Scientist: This site on a putative bacterial N-acetylmannosamine-6-phosphate 2-epimerase mixes small nonpolar patches with charged side chains and exposed loop backbone. How does a nanobody cover the former while satisfying the latter?

The target is: MSFFNKIRGTFIVSCQALENEPLHSSEIMSKMAKAAQEGGADAIRANSVKDIKAIKQEIDLPIIGIIKRDYSDSNIFITATKRELDELFSAPVDMIALDATMRKRPRGESLEEMVEYVKKHKPEIELMADISTIEEGVRAEQIGFDCVSTTLIGYTDETVGKAVFDDEFDILKKMKEKLSVPIVAEGKLNSPELAKSALNYGADYVVVGSAITRPQLITARFKKSISE

The starting nanobody is: EVQLVESGGGLVKPGGSLRLSCAASGFTLLLADLFWFRQAPGKEREFVSAIPGDGFTYYADSVKGRFTISRDNAKNSLYLQMNSLRAEDTAVYYCVTMKLKKFKTKFYWGQGTLVTVSS

A model of the two together, with the target as the first chain:
Amino acid sequence: MSFFNKIRGTFIVSCQALENEPLHSSEIMSKMAKAAQEGGADAIRANSVKDIKAIKQEIDLPIIGIIKRDYSDSNIFITATKRELDELFSAPVDMIALDATMRKRPRGESLEEMVEYVKKHKPEIELMADISTIEEGVRAEQIGFDCVSTTLIGYTDETVGKAVFDDEFDILKKMKEKLSVPIVAEGKLNSPELAKSALNYGADYVVVGSAITRPQLITARFKKSISE
Amino acid sequence: EVQLVESGGGLVKPGGSLRLSCAASGFTLLLADLFWFRQAPGKEREFVSAIPGDGFTYYADSVKGRFTISRDNAKNSLYLQMNSLRAEDTAVYYCVTMKLKKFKTKFYWGQGTLVTVSS
Repeated sequence: MSFFNKIRGTFIVSCQALENEPLHSSEIMSKMAKAAQEGGADAIRANSVKDIKAIKQEIDLPIIGIIKRDYSDSNIFITATKRELDELFSAPVDMIALDATMRKRPRGESLEEMVEYVKKHKPEIELMADISTIEEGVRAEQIGFDCVSTTLIGYTDETVGKAVFDDEFDILKKMKEKLSVPIVAEGKLNSPELAKSALNYGADYVVVGSAITRPQLITARFKKSISE
Repeated sequence: EVQLVESGGGLVKPGGSLRLSCAASGFTLLLADLFWFRQAPGKEREFVSAIPGDGFTYYADSVKGRFTISRDNAKNSLYLQMNSLRAEDTAVYYCVTMKLKKFKTKFYWGQGTLVTVSS
């Protein structure tokens, strides 16, 4: 059963804690995902095979998997190569998300070939394209991605200073006009109202991460407001 | 009242290192999206590195692996560690932040610090 047949709503929670974060632990991430499920999450986005396996033992939600890995020859770090795909094939994922920007991939790998590789070896797994521009979303749909997510808006040198909510979510309105695949809004959706607005302006799904699952950043948000 | 003041620029040999600092005043760096840009003589400003408030650091292709961006929230300061410097790194380096309010983005730029890598 595909990810889109399994997901029962529009609300995805990203459960991630990297090695240098206080809550870095697959056990903690599984409890975080359980808490998100109790709070009404409809799916979980997670990083690493170990975390994904631990999370799947605790919850009964669809899982979007990524592997974040830094390569010295590229700024792409979200499921950058076939190596990360091979690792994710061993994990209980329903969907894999990949950086689908126009930036050069490590080891000269091709995004088109990576999509073909998944379709050949694991056709039951659906693909999410993490993009920074509308043009990247159009390309991603053309090469066979099953949905497009705004994950990387503001995280590339072409999109410095931009956010998905710019100009009343103008990018979501344009994506809805140009794309046939589901549209996922992710990035700096730091309040319930802002996340809801993304759905109103054209997203089919919303992903919220750090505003729910990274208490050190949640604490910093409160501290910043109190200090202003 | 937002002010960003860069320091640490200077003359350095190819292969050398420098550490740039940026002191912020009039606002807190906590969760701020912070950037380094540079401008070589006769060229447009170009992106160097970013440390988003809640995301991964990232770098221009030309500096990845040689430069490291960091922040110290207690000192309200942003840093750029520049290693293995090359002649093409010669530029004025700018510390930059942005604020997003009511669907508008406003950038705040420092005055810059000159880095010269002499060949």

Colleague: We can compare variants, though every structure and every verdict on binding is computed rather than measured. Numbering is sequential along each chain, with no antibody scheme.

Scientist: Take D54G in CDR2. The binder's D54 hydrogen-bonds to target Y155 and, through its backbone, to R214. What happens?

Colleague: It ranks about the same, so the start remains the running best. G54 cannot be placed reliably, which leaves the tie unexplained.

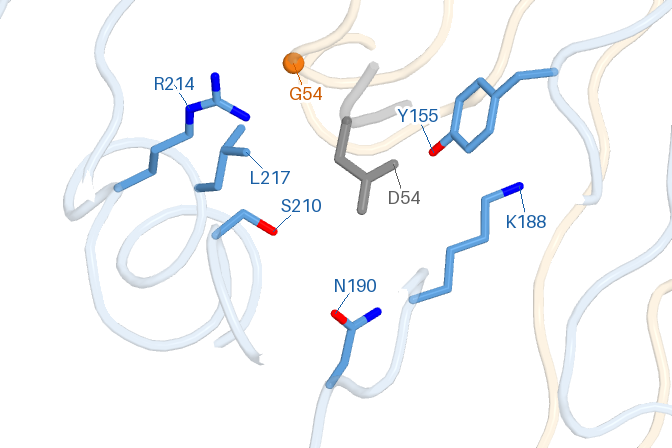
D54G near target Y155, K188 and R214, with the old side chain gray, the new residue orange and target residues blue. The close-ups each come from a single predicted structure, whose polar contacts are dashed; a bond that most other predictions lack is treated as absent in the text.

Scientist: And Y58W? This CDR2 tyrosine lies against target Y155 and T156 and hydrogen-bonds to the G154 backbone.

Colleague: The modelled interface improves, and W58 is carried forward. It contacts target N75, G154, Y155 and T156 and hydrogen-bonds to D157, while binder K64 gains a bond to the target's S74 backbone. The larger ring probably covers this loop more fully.

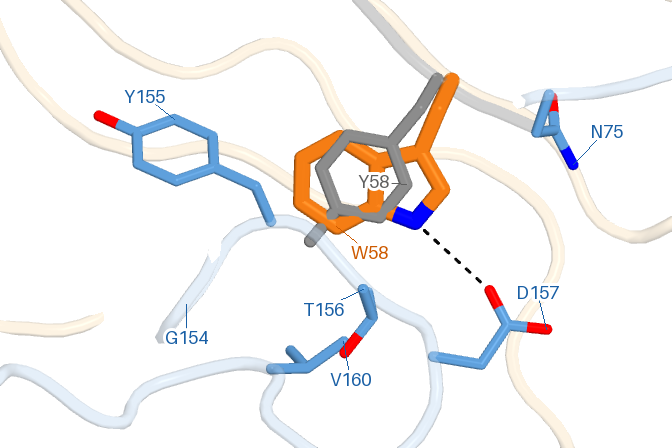
Y58W beside target N75, G154, Y155, T156 and D157.

Scientist: In CDR3, L100 rests on target F165. What does L100Y do?

Colleague: It ranks better and joins the running best. Y100 touches target A163 and K188 as well as F165, and binder F103 gains a backbone-to-backbone hydrogen bond with target D167. A ring with a polar tip seems suited to this mixed surface.

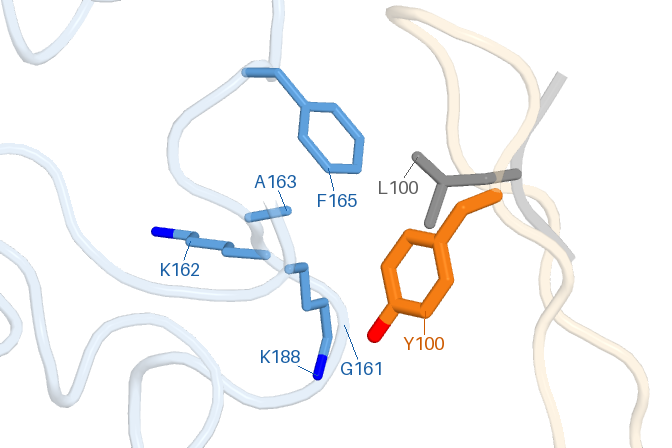
L100Y among target A163, F165 and K188.

Scientist: What about L30H in CDR1? The leucine sits on the target helix at A220 and K223, with a backbone hydrogen bond to K224.

Colleague: That step ranks worse, so L30 stays. Histidine finds no lasting contact, perhaps because a polar ring is a poor match for alanine and the hydrocarbon stem of lysine.

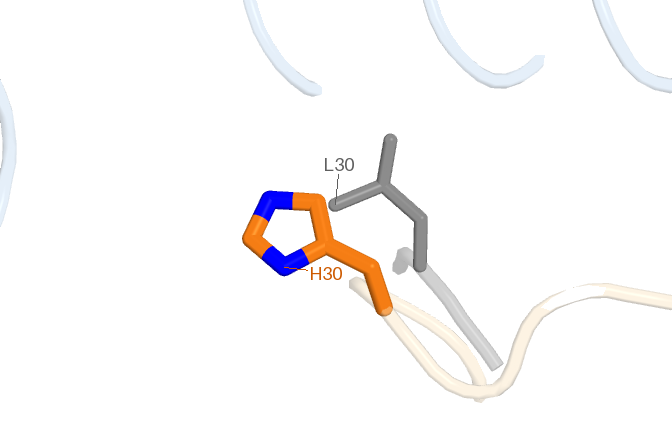
L30H, with the old binder laid onto the new pose and no target residue near enough to draw.

Scientist: Back in CDR2, P52 touches target Y155. How does P52L fare?

Colleague: The modelled interface improves, and the edit is kept. L52 still meets Y155, and now binder F56 does too. Binder L31 adds contact with target K224, and binder K64 bonds to the target's Y71 backbone. Leucine's reach may seat the loop better against Y155.

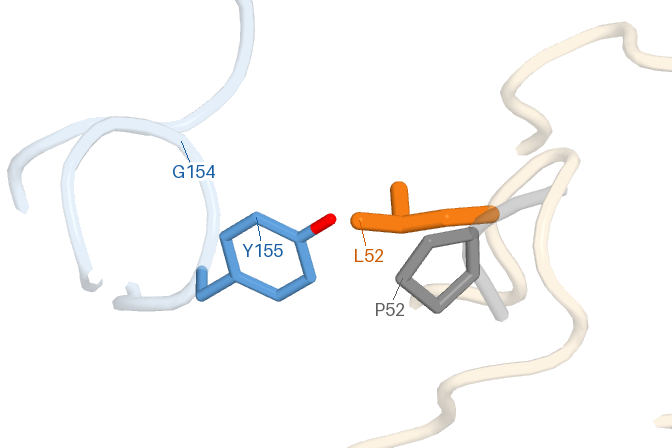
P52L next to target G154 and Y155.

Scientist: Suppose that leucine on target Y155 becomes valine, L52V.

Colleague: It ranks far worse, and L52 stays. Valine still touches Y155, but binder D54 loses its hydrogen bond there, and binder L30 shifts from target K223 and K224 to L217. Since both proline and valine trail leucine, length probably matters beyond being nonpolar.

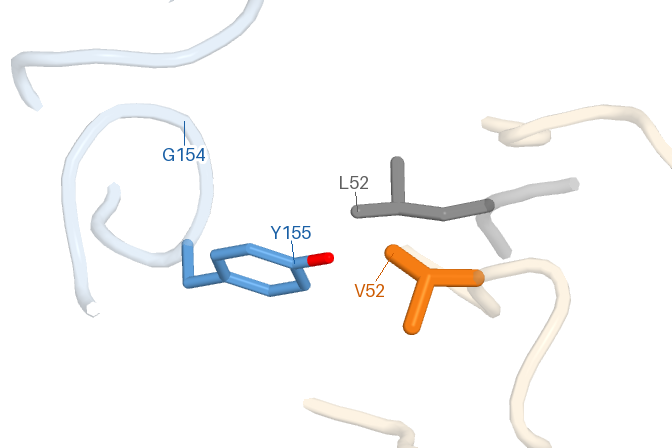
L52V next to target G154 and Y155.

Scientist: W58 now lies on target Y155 and T156 and bonds to D157. What comes of W58M?

Colleague: The ranking holds about level, so the running best keeps W58. Methionine preserves the packing on Y155 and T156 without the D157 bond, which suggests that nonpolar coverage counts for more than that bond. Several hydrogen bonds change elsewhere, so this reading is tentative.

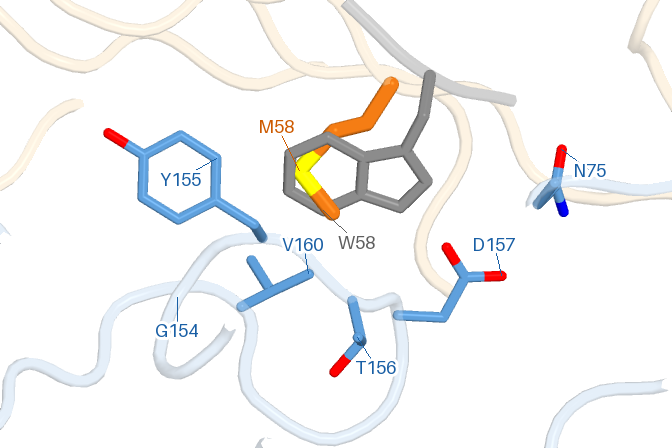
W58M beside target Y155, T156 and D157.

Scientist: G53 in CDR2 only grazes target L217. And with G53D?

Colleague: The modelled interface deteriorates, so glycine remains. D53 forms a salt bridge with target K188, but binder Y100 loses a hydrogen bond to that lysine. Binder D33 pairs with K188 from the start, so another carboxylate may compete for it without repaying the cost of shedding water.

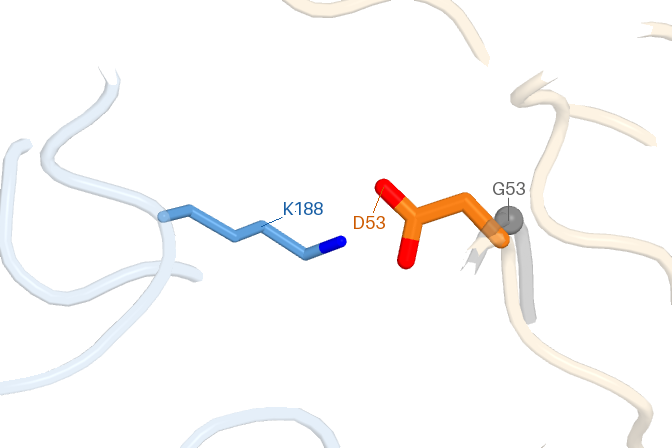
G53D with target K188.

Scientist: Consider L30Q/W58Y. L30 covers target A220, K223 and K224, while W58 engages Y155, T156 and D157.

Colleague: Together they rank far worse, and neither is kept. The prediction gives no dependable arrangement to inspect. Tyrosine already trails tryptophan at 58, and glutamine may be too polar for the helix, but this step cannot divide the blame.

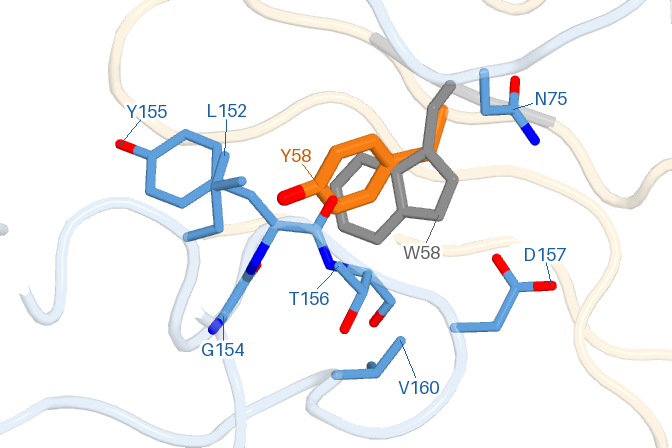
W58Y near target Y155, T156 and D157, with the variant laid onto the earlier design's pose.

Scientist: What about L30D alone, replacing the leucine on target A220, K223 and K224?

Colleague: The modelled interface deteriorates sharply, so L30 is retained. The binder's placement is too uncertain for contacts to explain why. Nearby lysines might seem to invite an acid, but alongside L30H, this suggests that their nonpolar stems are what position 30 uses.

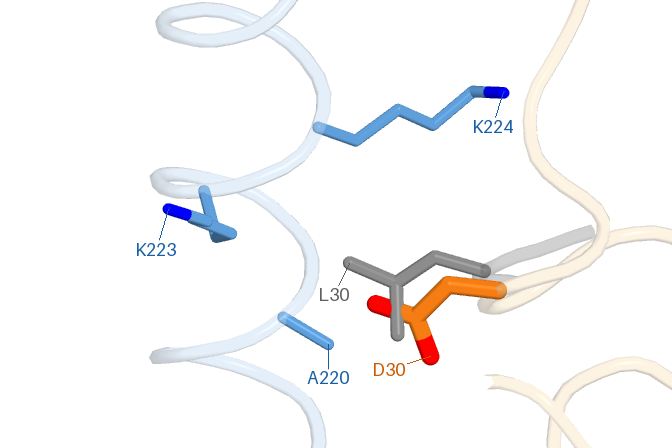
L30D near target A220, K223 and K224, with the variant laid onto the earlier design's pose.

Scientist: How does W58R compare, given tryptophan's packing on target Y155 and T156 and its bond to D157?

Colleague: It ranks worse, leaving W58 in place. Arginine forms a salt bridge with D157 and keeps T156, but leaves Y155. The binder's framework residues F37 and F47 lose target V160, and F47 also loses D157. The charge pair apparently cannot make up for the lost packing.

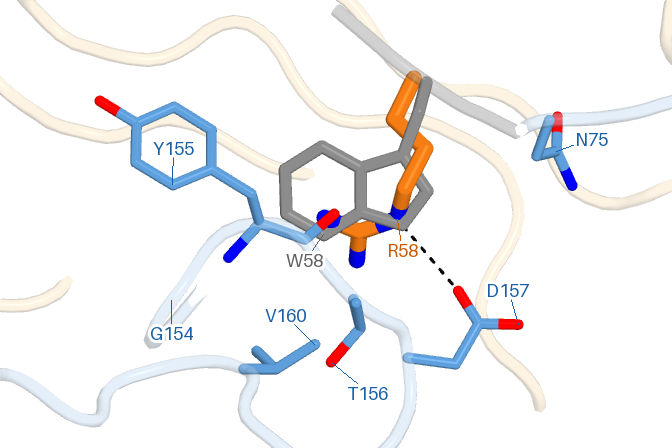
W58R among target Y155, T156, D157 and V160.

Scientist: Now Y59N/T105P. The backbone of Y59 in CDR2 bonds to target N75, and T105 in CDR3 bonds to the target's G161 backbone.

Colleague: The pair ranks better and becomes the running best. N59 keeps the backbone bond, while P105 merely brushes target G161 and D166. Binder Y100 trades packing on target A163 for hydrogen bonds to the G161 and A163 backbones. Binder K64 gains target S72 but loses its bonds to Y71 and S74. Proline may stiffen CDR3 in a useful shape, though neither edit can be credited alone.

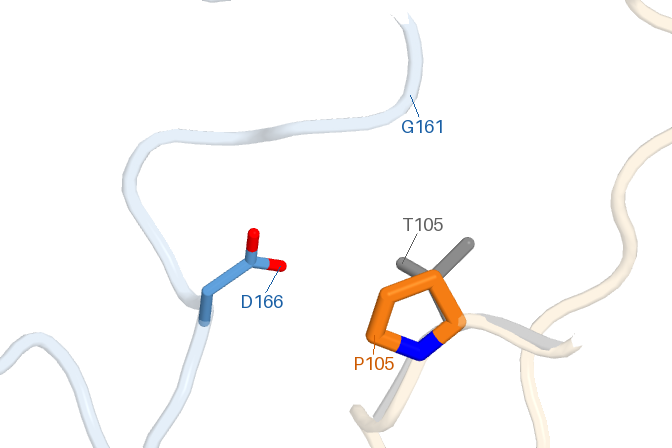
T105P beside target G161 and D166.

Scientist: The binder's F103, in CDR3, lies against target F165 and L194. What follows from F103T?

Colleague: This variant ranks far worse, so F103 stays. No trustworthy pose emerges, but a small polar side chain plausibly cannot span those hydrophobic residues as a phenyl ring does.

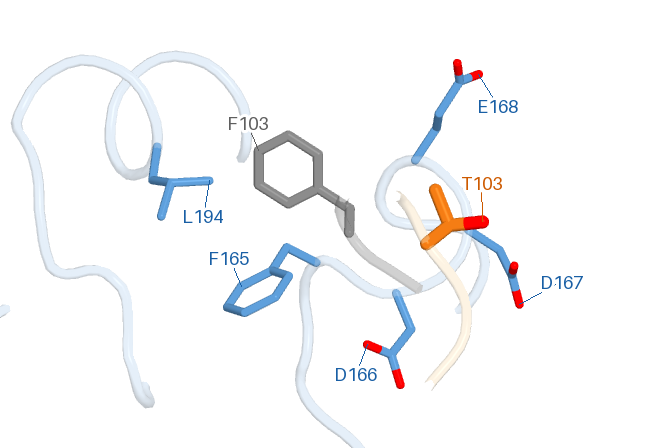
F103T near target F165 and L194, with the variant laid onto the earlier design's pose.

Scientist: And W58R with N59 and P105 present? Here W58 covers target Y155, T156 and V160 and bonds to D157.

Colleague: The modelled interface deteriorates greatly, and W58 remains. Arginine again pairs with D157 and now bonds to target N75, while binder N59 loses its own bond there. R58 also comes close to the target's R103. Repulsion between those like charges may compound the loss of tryptophan's packing.

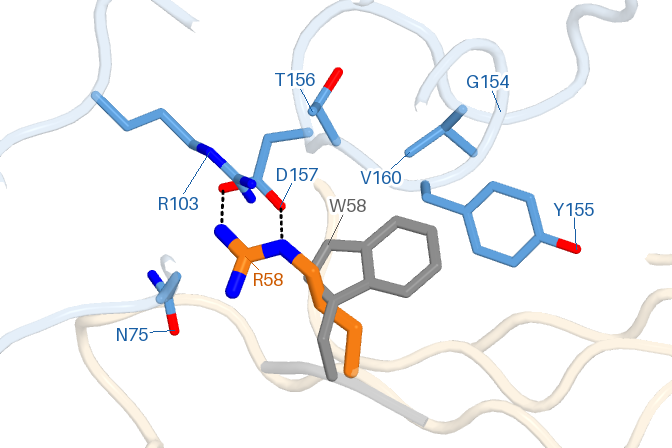
W58R among target N75, R103, Y155 and D157.

Scientist: Which design comes out best overall?

Colleague: The one carrying P52L/Y58W/Y59N/L100Y/T105P. It ranks far better than the start, and its interface is predicted with confidence.

Its sequence is: EVQLVESGGGLVKPGGSLRLSCAASGFTLLLADLFWFRQAPGKEREFVSAILGDGFTWNADSVKGRFTISRDNAKNSLYLQMNSLRAEDTAVYYCVTMKYKKFKPKFYWGQGTLVTVSS

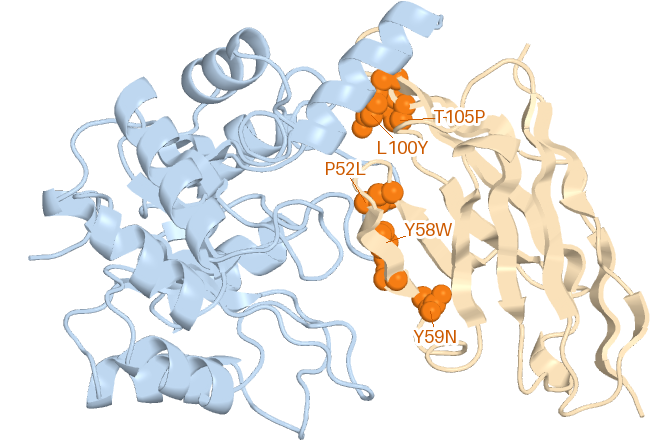
The final complex, with the target pale blue, the binder pale orange and side chains that differ from the start as orange spheres.

Scientist: So what does this target want from a binder?

Colleague: The predictions favor nonpolar coverage in three areas. On the target helix around A220, they favor leucine at binder position 30, beside L31. On the target loop from Y155 to V160, they favor leucine's reach at 52 and a large, mostly nonpolar side chain at 58, either tryptophan or, about equally, methionine. Around target F165, they favor phenylalanine at 103 and tyrosine at 100, which can also hydrogen-bond to exposed backbone. N59 and P105 are supported only as a pair. Binder F35, F37 and F47 cover target V160, and binder D33 pairs with target K188, though no step tests them.

The predictions disfavor polar replacements at 30, short side chains at 52 and threonine at 103. They also caution against adding charge merely because an opposite charge is near: D53 and R58 both form modelled salt bridges, yet both displace other contacts and rank worse.